# Designing an antibody against a phytoplasma GGDEF domain

The target is the GGDEF domain of the membrane protein-large ribosomal subunit bL9 fusion protein from Aster yellows witches'-broom phytoplasma.

Target sequence: KTLAIAMIAFDNLAESLIRYDLSEQSQIQGEYLSALSDYIEPYESYLKQLIDDRFLLLLNRQNLDKMLENKFSILDTIRNISHKYQLKVTLSMGIACWNLSYEKLATYSQNAIELAQKRGGDQVVVNIE

Starting antibody Fv, with heavy (HC) and light (LC) chains each numbered sequentially: VH: QVQLQESGPGLVKPSETLSLTCTVSGFSDNMADWHWVRQAPGKGLEWLGVIDFFLITTYNTPFTSRLTISVDTSKNQFSLKLSSVTAADTAVYYCAREKHLLLNHWGQGTLVTVSS VL: EIVLTQSPDFQSVTPKEKVTITCRASQSVNVYLHWYQQKPDQSPKLLIKHVSIPVSGIPSRFSGSGSGTDFTLTINSLEAEDAATYYCQQDYSDLSTFGQGTKLEIK

Predicted structure:
């Protein structure tokens, strides 16, 4: 089975939460995290936290194809949370899916998320064969 | 439903190696991190260490010289070895599965007594 | 190493009362603070994840709050089956740690 690595980042999260007190920041941040975990729950996948608001997601090609078909609905879910709290937080993803080592897949997915963020965030860049 | 079961000797002599196995069943995938936690009688939970999906291990500081965690994917098992045990290592040992960044599934625990 | 200190260590409580358990971290753990319940002779059970998000199936009387270094588990109307030991846990650091535990007994 061909594996995919998705790098995931919440755009502008820390900066956006400053207007809330610390307890409210924790509640809102928990909502974003819960939305991400709920989105990936139906897929056999591995989620690893990186530094701060960044995550690595490992999944198979079949599950990536399902996310492509639903047009990465997690982005809409995150936008809805942000609208509820009057925040400009969005989600960016960079995805690589090749028959390569995990290390090379991680590099390609990192390049993809950097491109997504350079383009203004709130989008998914997919690098698949 | 994923299930975890600890197994191994219930009695270990001082200075020897404590060796436990956690057997995973119930249609679990390998896309998880595997933890060991212990609890001395009447005491709290103490995290021992983890082996992640990429087979990288992290051990709690007091155990770095004595603890080894390993995986045998062909048997759906992961293991703990703790060398040079003393009476202070008497505890209930739990294995636990981390999925979605949380310890969602725990074994029932197995008591290991270190005594002559 | 991040040390978690719970308060109180032990509390004897009348049913229907509100119970508050605190957990203080030696340094910030962001939102990576979770609460577990452990009944006698049982393995721990996750109650609250990420400070304040209840796990599916947990009674609504359980709630969590806090931020950074100071966290609270609240049981708004204690039931008899809530007699247990409660632990906070952080996994912000690569070296996960647990609080020392808070034992609740029913009067």
């Amino acid at each position: 089975k061909t594996l995919a690595i998705a790098m995931i980042a919440f755009d502008n999260l820390a900066e956006s939460l400053i207007r809330y007190d610390l307890s409210e920041q924790s509640q809102i941040q928990g909502e974003y995290l819960s939305a991400l975990s709920d989105y990936i729950e139906p897929y056999e996948s591995y989620l690893k936290q990186l530094i701060d608001d960044r995550f690595l997601l490992l999944l198979n090609r079949q599950n990536l194809d399902k996310m492509l078909e639903n047009k990465f609905s997690i982005l809409d879910t995150i936008r809805n949370i942000s609208h509820k709290y009057q925040l400009k937080v969005t989600l960016s993803m960079g995805i690589a899916c090749w028959n390569l080592s995990y290390e090379k897949l991680a590099t390609y997915s990192q390049n993809a998320i950097e491109l997504a963020q350079k383009r203004g965030g709130d989008q998914v860049v997919v690098n698949i064969e | 439903q994923v299930q975890l079961q600890e197994s191994g000797p219930g009695l270990v002599k001082p200075s020897e190696t404590l060796s436990l196995t956690c057997t995973v069943s119930g249609f679990s995938d390998n896309m998880a991190d595997w933890h060991w936690v212990r609890q001395a009688p009447g005491k709290g939970l103490e995290w021992l260490g983890v082996i992640d999906f990429f087979l990288i291990t992290t051990y709690n500081t007091p155990f770095t010289s004595r603890l080894t965690i390993s995986v045998d994917t062909s048997k759906n098992q992961f293991s703990l070895k703790l060398s040079s045990v003393t009476a202070a290592d008497t505890a209930v040992y739990y294995c636990a599965r981390e999925k979605h960044l949380l310890l969602n599934h725990w074994g029932q625990g197995t008591l290991v007594t270190v005594s002559s | 190493e991040i040390v978690l200190t719970q308060s109180p260590d032990f509390q004897s409580v009348t049913p229907k009362e509100k119970v508050t358990i605190t957990c203080r971290a030696s340094q910030s753990v962001n939102v990576y603070l979770h609460w577990y319940q452990q009944k006698p002779d049982q393995s721990p059970k996750l109650l609250i994840k990420h400070v304040s998000i209840p796990v599916s199936g947990i009674p609504s009387r359980f709630s969590g709050s806090g931020s950074g270094t100071d966290f609270t588990l609240t049981i708004n109307s204690l039931e008899a089956e809530d007699a247990a030991t409660y632990y906070c846990q952080q996994d912000y650091s690569d070296l996960s740690t647990f609080g020392q535990g808070t034992k609740l007994e029913i009067k």

Nothing here is measured: every structure and outcome is a computed prediction.

## 1. HC D29N/H100N

HC Asp29 sits near the like-charged target Glu44, while HC His100 packs against target Ile40 and Glu41 and hydrogen-bonds to the latter. What impact does HC D29N/H100N have on binding strength?

Predicted strength is essentially unaffected. HC Asn29 rests against target Glu44, and HC Asn100 keeps the hydrogen bond but packs only against Ile40. Removing the charge repulsion brings no evident benefit in this pairing.

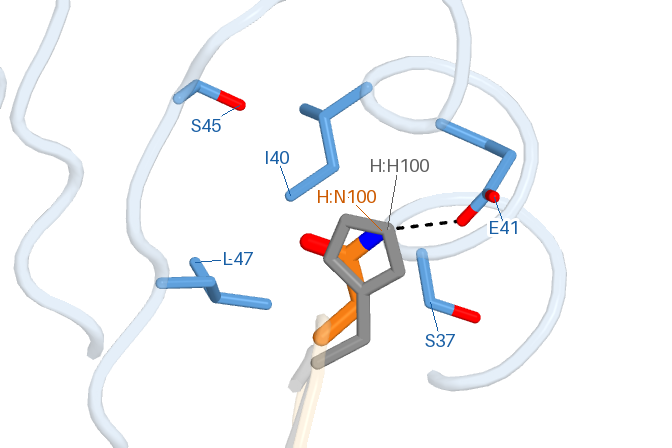
HC H100N, old side chain gray and new orange, with target Ile40 and Glu41 in blue. Only one of the repeated predictions is pictured each time, with dashes for its possible hydrogen bonds; only those that persist from model to model count as bonds in the text.

## 2. HC D29N/A32V/H100N

This trial repeats both substitutions and also changes HC Ala32, which grazes target Tyr46. Is binding lost, kept or gained with HC D29N/A32V/H100N?

It is predicted to be preserved, so the starting design remains the current lead. The asparagines behave as before, and HC Val32 still only grazes the tyrosine. LC Tyr32 trades its hydrogen bond to target Gln49 for one to the backbone of target Asp52.

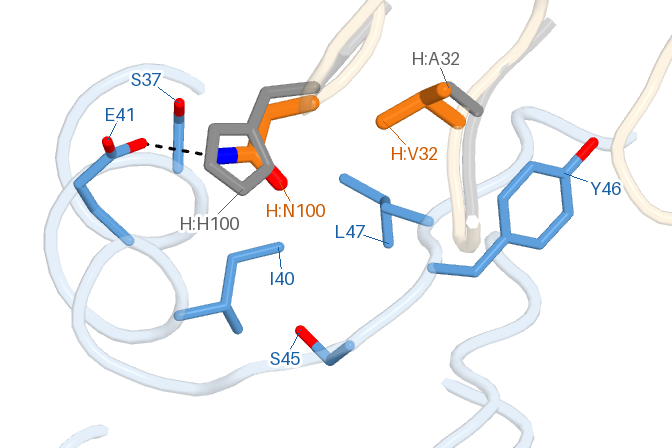
HC H100N and A32V with target Ile40, Glu41 and Tyr46.

## 3. HC D29S/H100P

Return to HC Asp29 in CDR-H1, beside target Glu44, and HC His100 in CDR-H3, against target Ile40 and Glu41. What does HC D29S/H100P do to the strength of the complex?

It strengthens the modelled complex, and this becomes the current lead. HC Ser29 makes no lasting contact. HC Pro100 gives up the hydrogen bond but nestles among target Ser37, Ile40, Glu41 and Leu47, while HC Lys99 shifts its backbone partners and LC His50 bonds to target Ser34. Proline's compact ring may fit better and stiffen the loop, although this trial cannot separate the two substitutions.

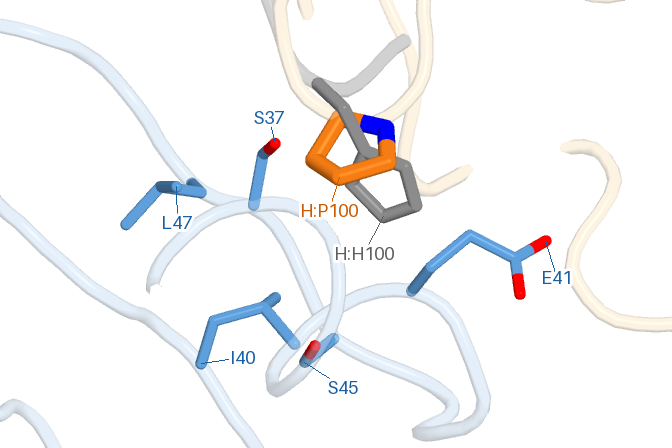
HC H100P with target Ser37, Ile40, Glu41 and Leu47.

## 4. HC D52Q and LC I53L

HC Asp52 in CDR-H2 forms a salt bridge with target Lys48, and LC Ile53 in CDR-L2 lies along a target helix at Gly30, Glu31 and Ser34. Would you expect HC D52Q with LC I53L to help the antibody engage?

No, the pair is predicted to hinder engagement severely. HC Gln52 hardly reaches the lysine, which pairs with HC Asp33 instead, and LC Leu53 loses target Ser34. Packing against target Phe55 and Leu58 also diminishes. The lost charge, the altered shape or both could be responsible.

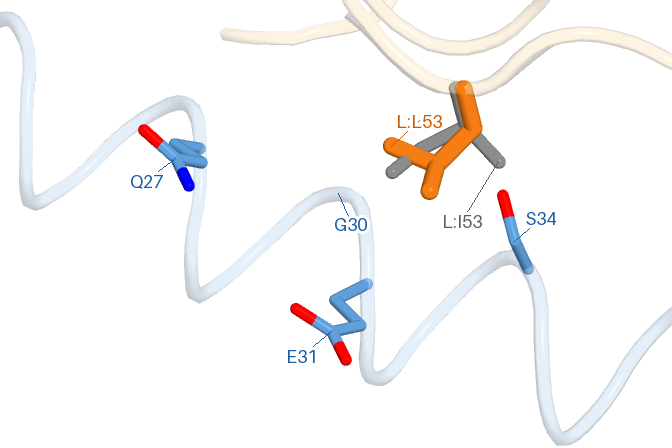
LC I53L with target Gly30, Glu31 and Ser34.

## 5. HC K99R

HC Lys99 in CDR-H3 hydrogen-bonds to the backbone of target Glu41 and Tyr43. How does HC K99R affect binding strength?

Predicted strength increases, and the substitution joins the current lead. HC Arg99 keeps both partners and adds the backbone of target Ser45. Its broad guanidinium group probably spans these carbonyls better than lysine's single amine can.

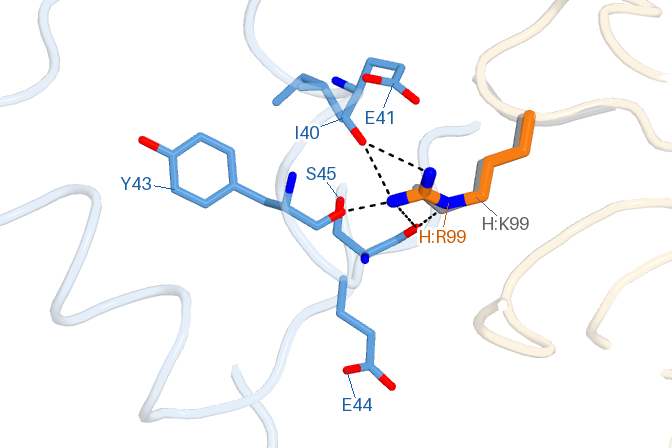
HC K99R with target Glu41, Tyr43 and Ser45.

## 6. HC F53M

HC Phe53 in CDR-H2 presses against Tyr46 and Leu58 on the target's strands. Is binding gained, kept or lost with HC F53M?

Predicted binding declines slightly. HC Met53 touches the same residues, so the contacts alone do not explain the decline. A flat, rigid ring may suit this surface better than a flexible chain.

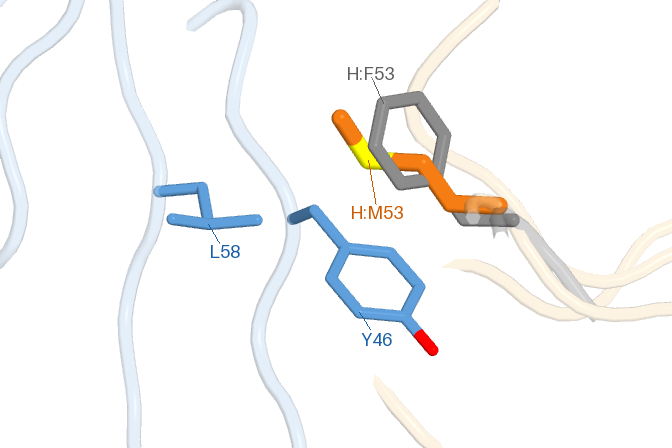
HC F53M with target Tyr46 and Leu58.

## 7. HC D52E and LC N30S

In the current lead, HC Asp52 only skims target Tyr46 and Lys48, as LC Asn30 does target Gln29. What does HC D52E with LC N30S do to the complex?

Nothing notable, by prediction, so neither is kept. The longer HC Glu52 forms a salt bridge with target Lys48, while LC Ser30 stays marginal. The bridge may only repay the cost of drawing its charges away from water.

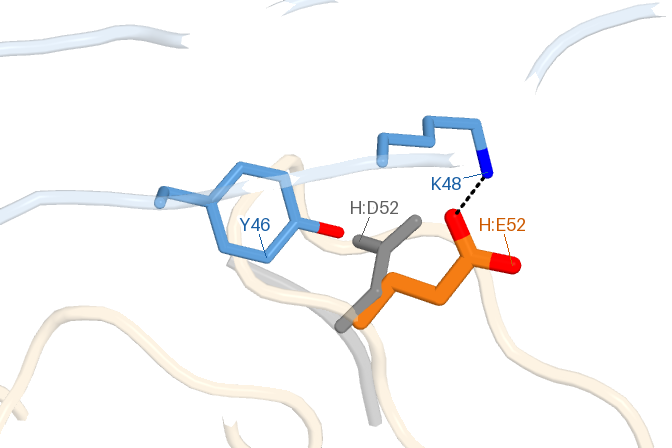
HC D52E with target Tyr46 and Lys48.

## 8. HC R99K/P100N/L103I

HC Arg99 holds the target backbone, HC Pro100 meets target Ser37, Glu41 and Leu47, and HC Leu103 has no stable target partner. Should HC R99K/P100N/L103I help engagement?

No, it is expected to hinder it. HC Lys99 bonds only to the backbone of target Ser45. HC Asn100 touches target Ile40 and bonds to Glu41 but leaves Ser37 and Leu47, while HC Ile103 stays clear of the target. The cost probably arises at HC positions 99 and 100, in unknown shares.

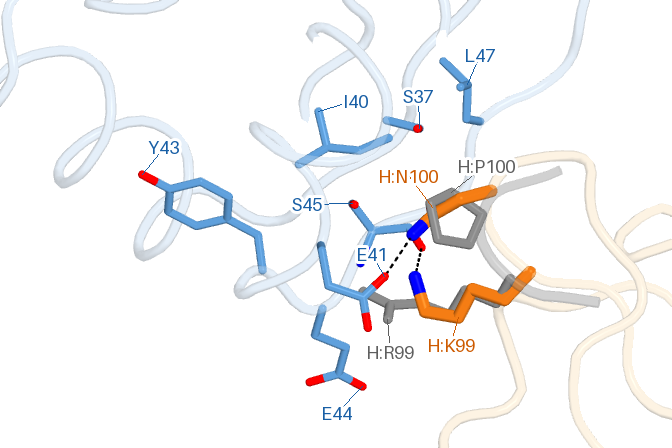
HC P100N and R99K with target Ile40, Glu41 and Ser45.

## 9. HC A32S/L101I

HC Ala32 brushes target Tyr46, and HC Leu101 in CDR-H3 lies against target Leu47 and Lys48. What is the impact of HC A32S/L101I?

Computed binding strength decreases slightly. HC Ser32 remains peripheral, while HC Ile101 keeps target Leu47 and exchanges Lys48 for Ser37. Branching nearer the backbone may fit this strand less well, though the serine could also contribute.

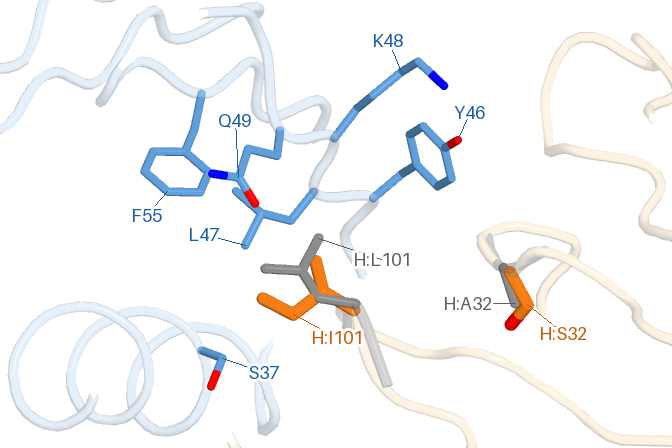
HC L101I and A32S with target Ser37, Tyr46, Leu47 and Lys48.

## 10. HC P100N

HC Pro100 sits against target Ser37, Glu41 and Leu47. Is binding lost, kept or gained with HC P100N alone?

Predicted binding declines. HC Asn100 again touches target Ile40 and bonds to Glu41 at the expense of proline's packing, and HC Arg99 lets go of target Ser45. New polar contacts nearby do not compensate. This isolates the value of proline, which plausibly both fills the site and positions its neighbour.

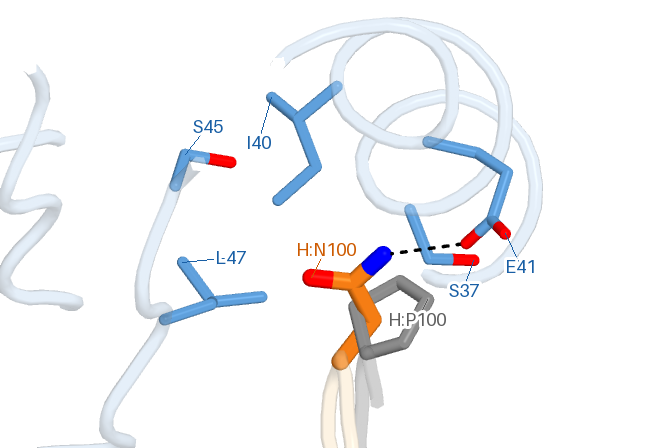
HC P100N with target Ser37, Ile40, Glu41 and Leu47.

## 11. HC R99K/L103I and LC Y32N

HC Arg99 bonds to the target backbone, and HC Leu103 stands apart. LC Tyr32 in CDR-L1 covers target Leu33 and Gln49, hydrogen-bonding to the latter. What does HC R99K/L103I with LC Y32N do to the complex?

Its predicted strength hardly moves, and the current lead stays. HC Lys99 loses target Ser45, and LC Asn32 retains only the hydrogen bond. Wider packing by HC Pro100 and Leu101 may offset these losses, so arginine's advantage seems to depend on its surroundings.

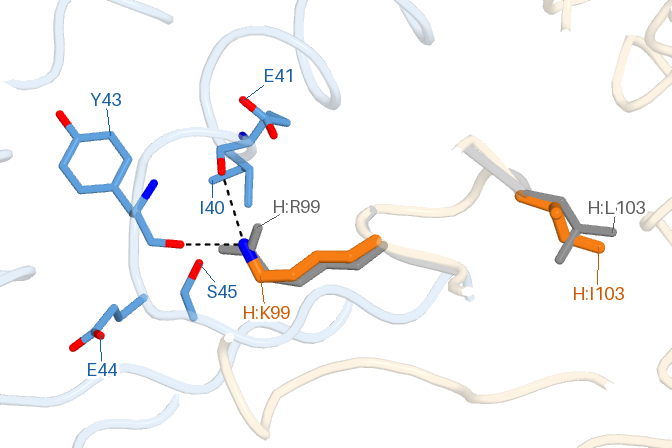
HC R99K and L103I with target Glu41, Tyr43 and Ser45.

## 12. HC L101M and LC I53V/D91N

HC Leu101 touches target Leu47 and Lys48, and LC Ile53 touches target Gly30, Glu31 and Ser34. LC Asp91 in CDR-L3 has no persistent target contact. Would you expect HC L101M with LC I53V/D91N to help?

Yes, a slight gain is predicted, and all three enter the current lead. HC Met101 extends to target Gln49 and Phe55. LC Val53 releases target Gly30, which LC His50 now covers, and LC Asn91 remains out of contact. Better packing is plausible, but no single substitution can claim the credit.

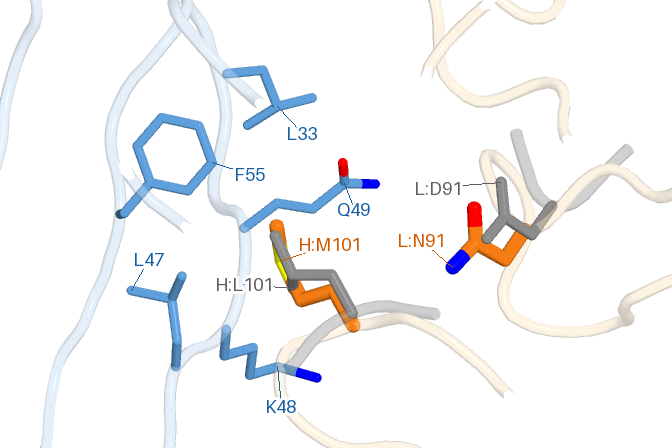
HC L101M and LC D91N with target Leu47, Lys48, Gln49 and Phe55.

## 13. HC M101L

HC Met101 spans target Leu47, Lys48, Gln49 and Phe55. How does the reversal HC M101L affect binding strength?

Predicted strength is about the same, so methionine stays. HC Leu101 touches only target Leu47 and Phe55, which appears sufficient, though new hydrogen bonds from LC Asn30 and Tyr92 to target Asp52 may help. Methionine alone therefore seems unlikely to explain the previous gain.

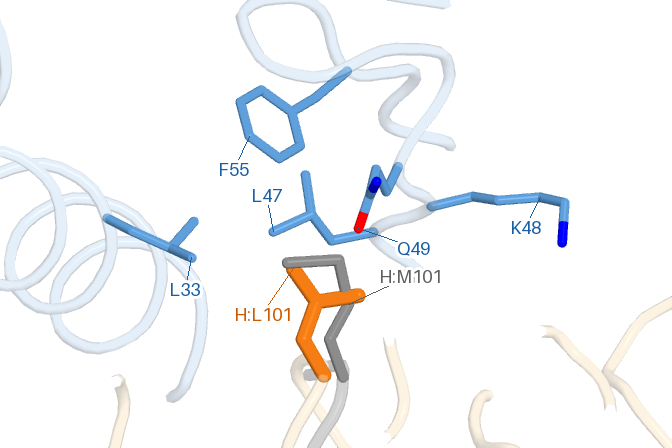
HC M101L with target Leu47, Lys48, Gln49 and Phe55.

## 14. HC S29N/R99K/P100N

HC Ser29 now rests on target Glu44, HC Arg99 bonds to the nearby target backbone, and HC Pro100 meets target Ser37, Glu41 and Leu47. Is binding gained, kept or lost with HC S29N/R99K/P100N?

Predicted binding falls sharply. HC Asn29 adds a bond to the backbone of target Tyr43, but HC Lys99 loses target Glu41, and HC Asn100 again trades proline's packing for target Ile40 and a bond to Glu41. Losing proline probably contributes, although the contacts do not explain the size of the fall.

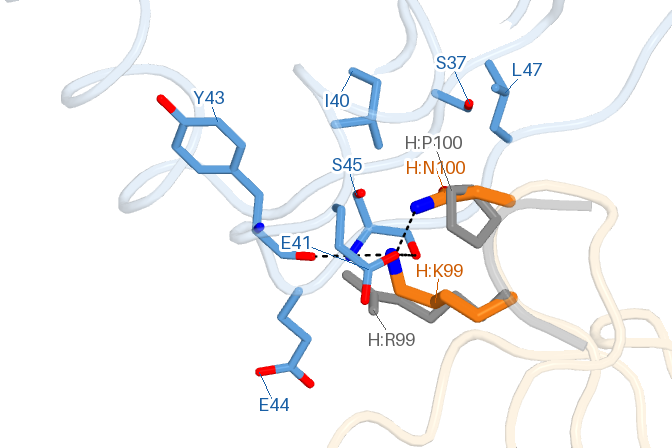
HC R99K and P100N with target Ile40, Glu41, Tyr43 and Ser45.

## What this target wants

The best design comes from trial 12. It carries HC D29S/K99R/H100P/L101M and LC I53V/D91N, has a confidently modelled interface, and is predicted to bind far better than the start.

Final sequence: VH: QVQLQESGPGLVKPSETLSLTCTVSGFSSNMADWHWVRQAPGKGLEWLGVIDFFLITTYNTPFTSRLTISVDTSKNQFSLKLSSVTAADTAVYYCARERPMLLNHWGQGTLVTVSS VL: EIVLTQSPDFQSVTPKEKVTITCRASQSVNVYLHWYQQKPDQSPKLLIKHVSVPVSGIPSRFSGSGSGTDFTLTINSLEAEDAATYYCQQNYSDLSTFGQGTKLEIK

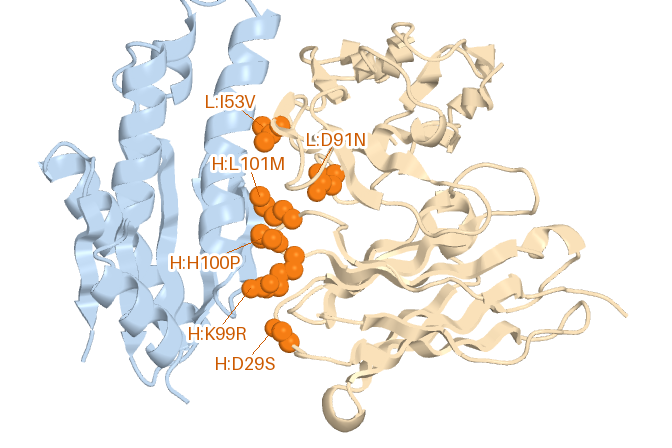
The final complex, target pale blue and binder pale orange, with side chains changed from the start as orange spheres.

The predictions favor a CDR-H3 fitted to the place where the target's helix turns into a strand. The clearest preference is proline at HC 100, against target Ser37, Glu41 and Leu47. Arginine at HC 99 suits the neighbouring backbone carbonyls, and methionine or leucine at HC 101 suits target Leu47 and Phe55.

Around this core, they slightly favor phenylalanine over methionine at HC 53, over target Tyr46 and Leu58. They accept either acidic residue at HC 52, near target Lys48, and valine or isoleucine at LC 53, along the helix.

They argue against trading HC Pro100 for asparagine, and strongly against combining HC D52Q with LC I53L. An added hydrogen bond or salt bridge does not reliably improve predicted binding here, especially when close packing is given up with it.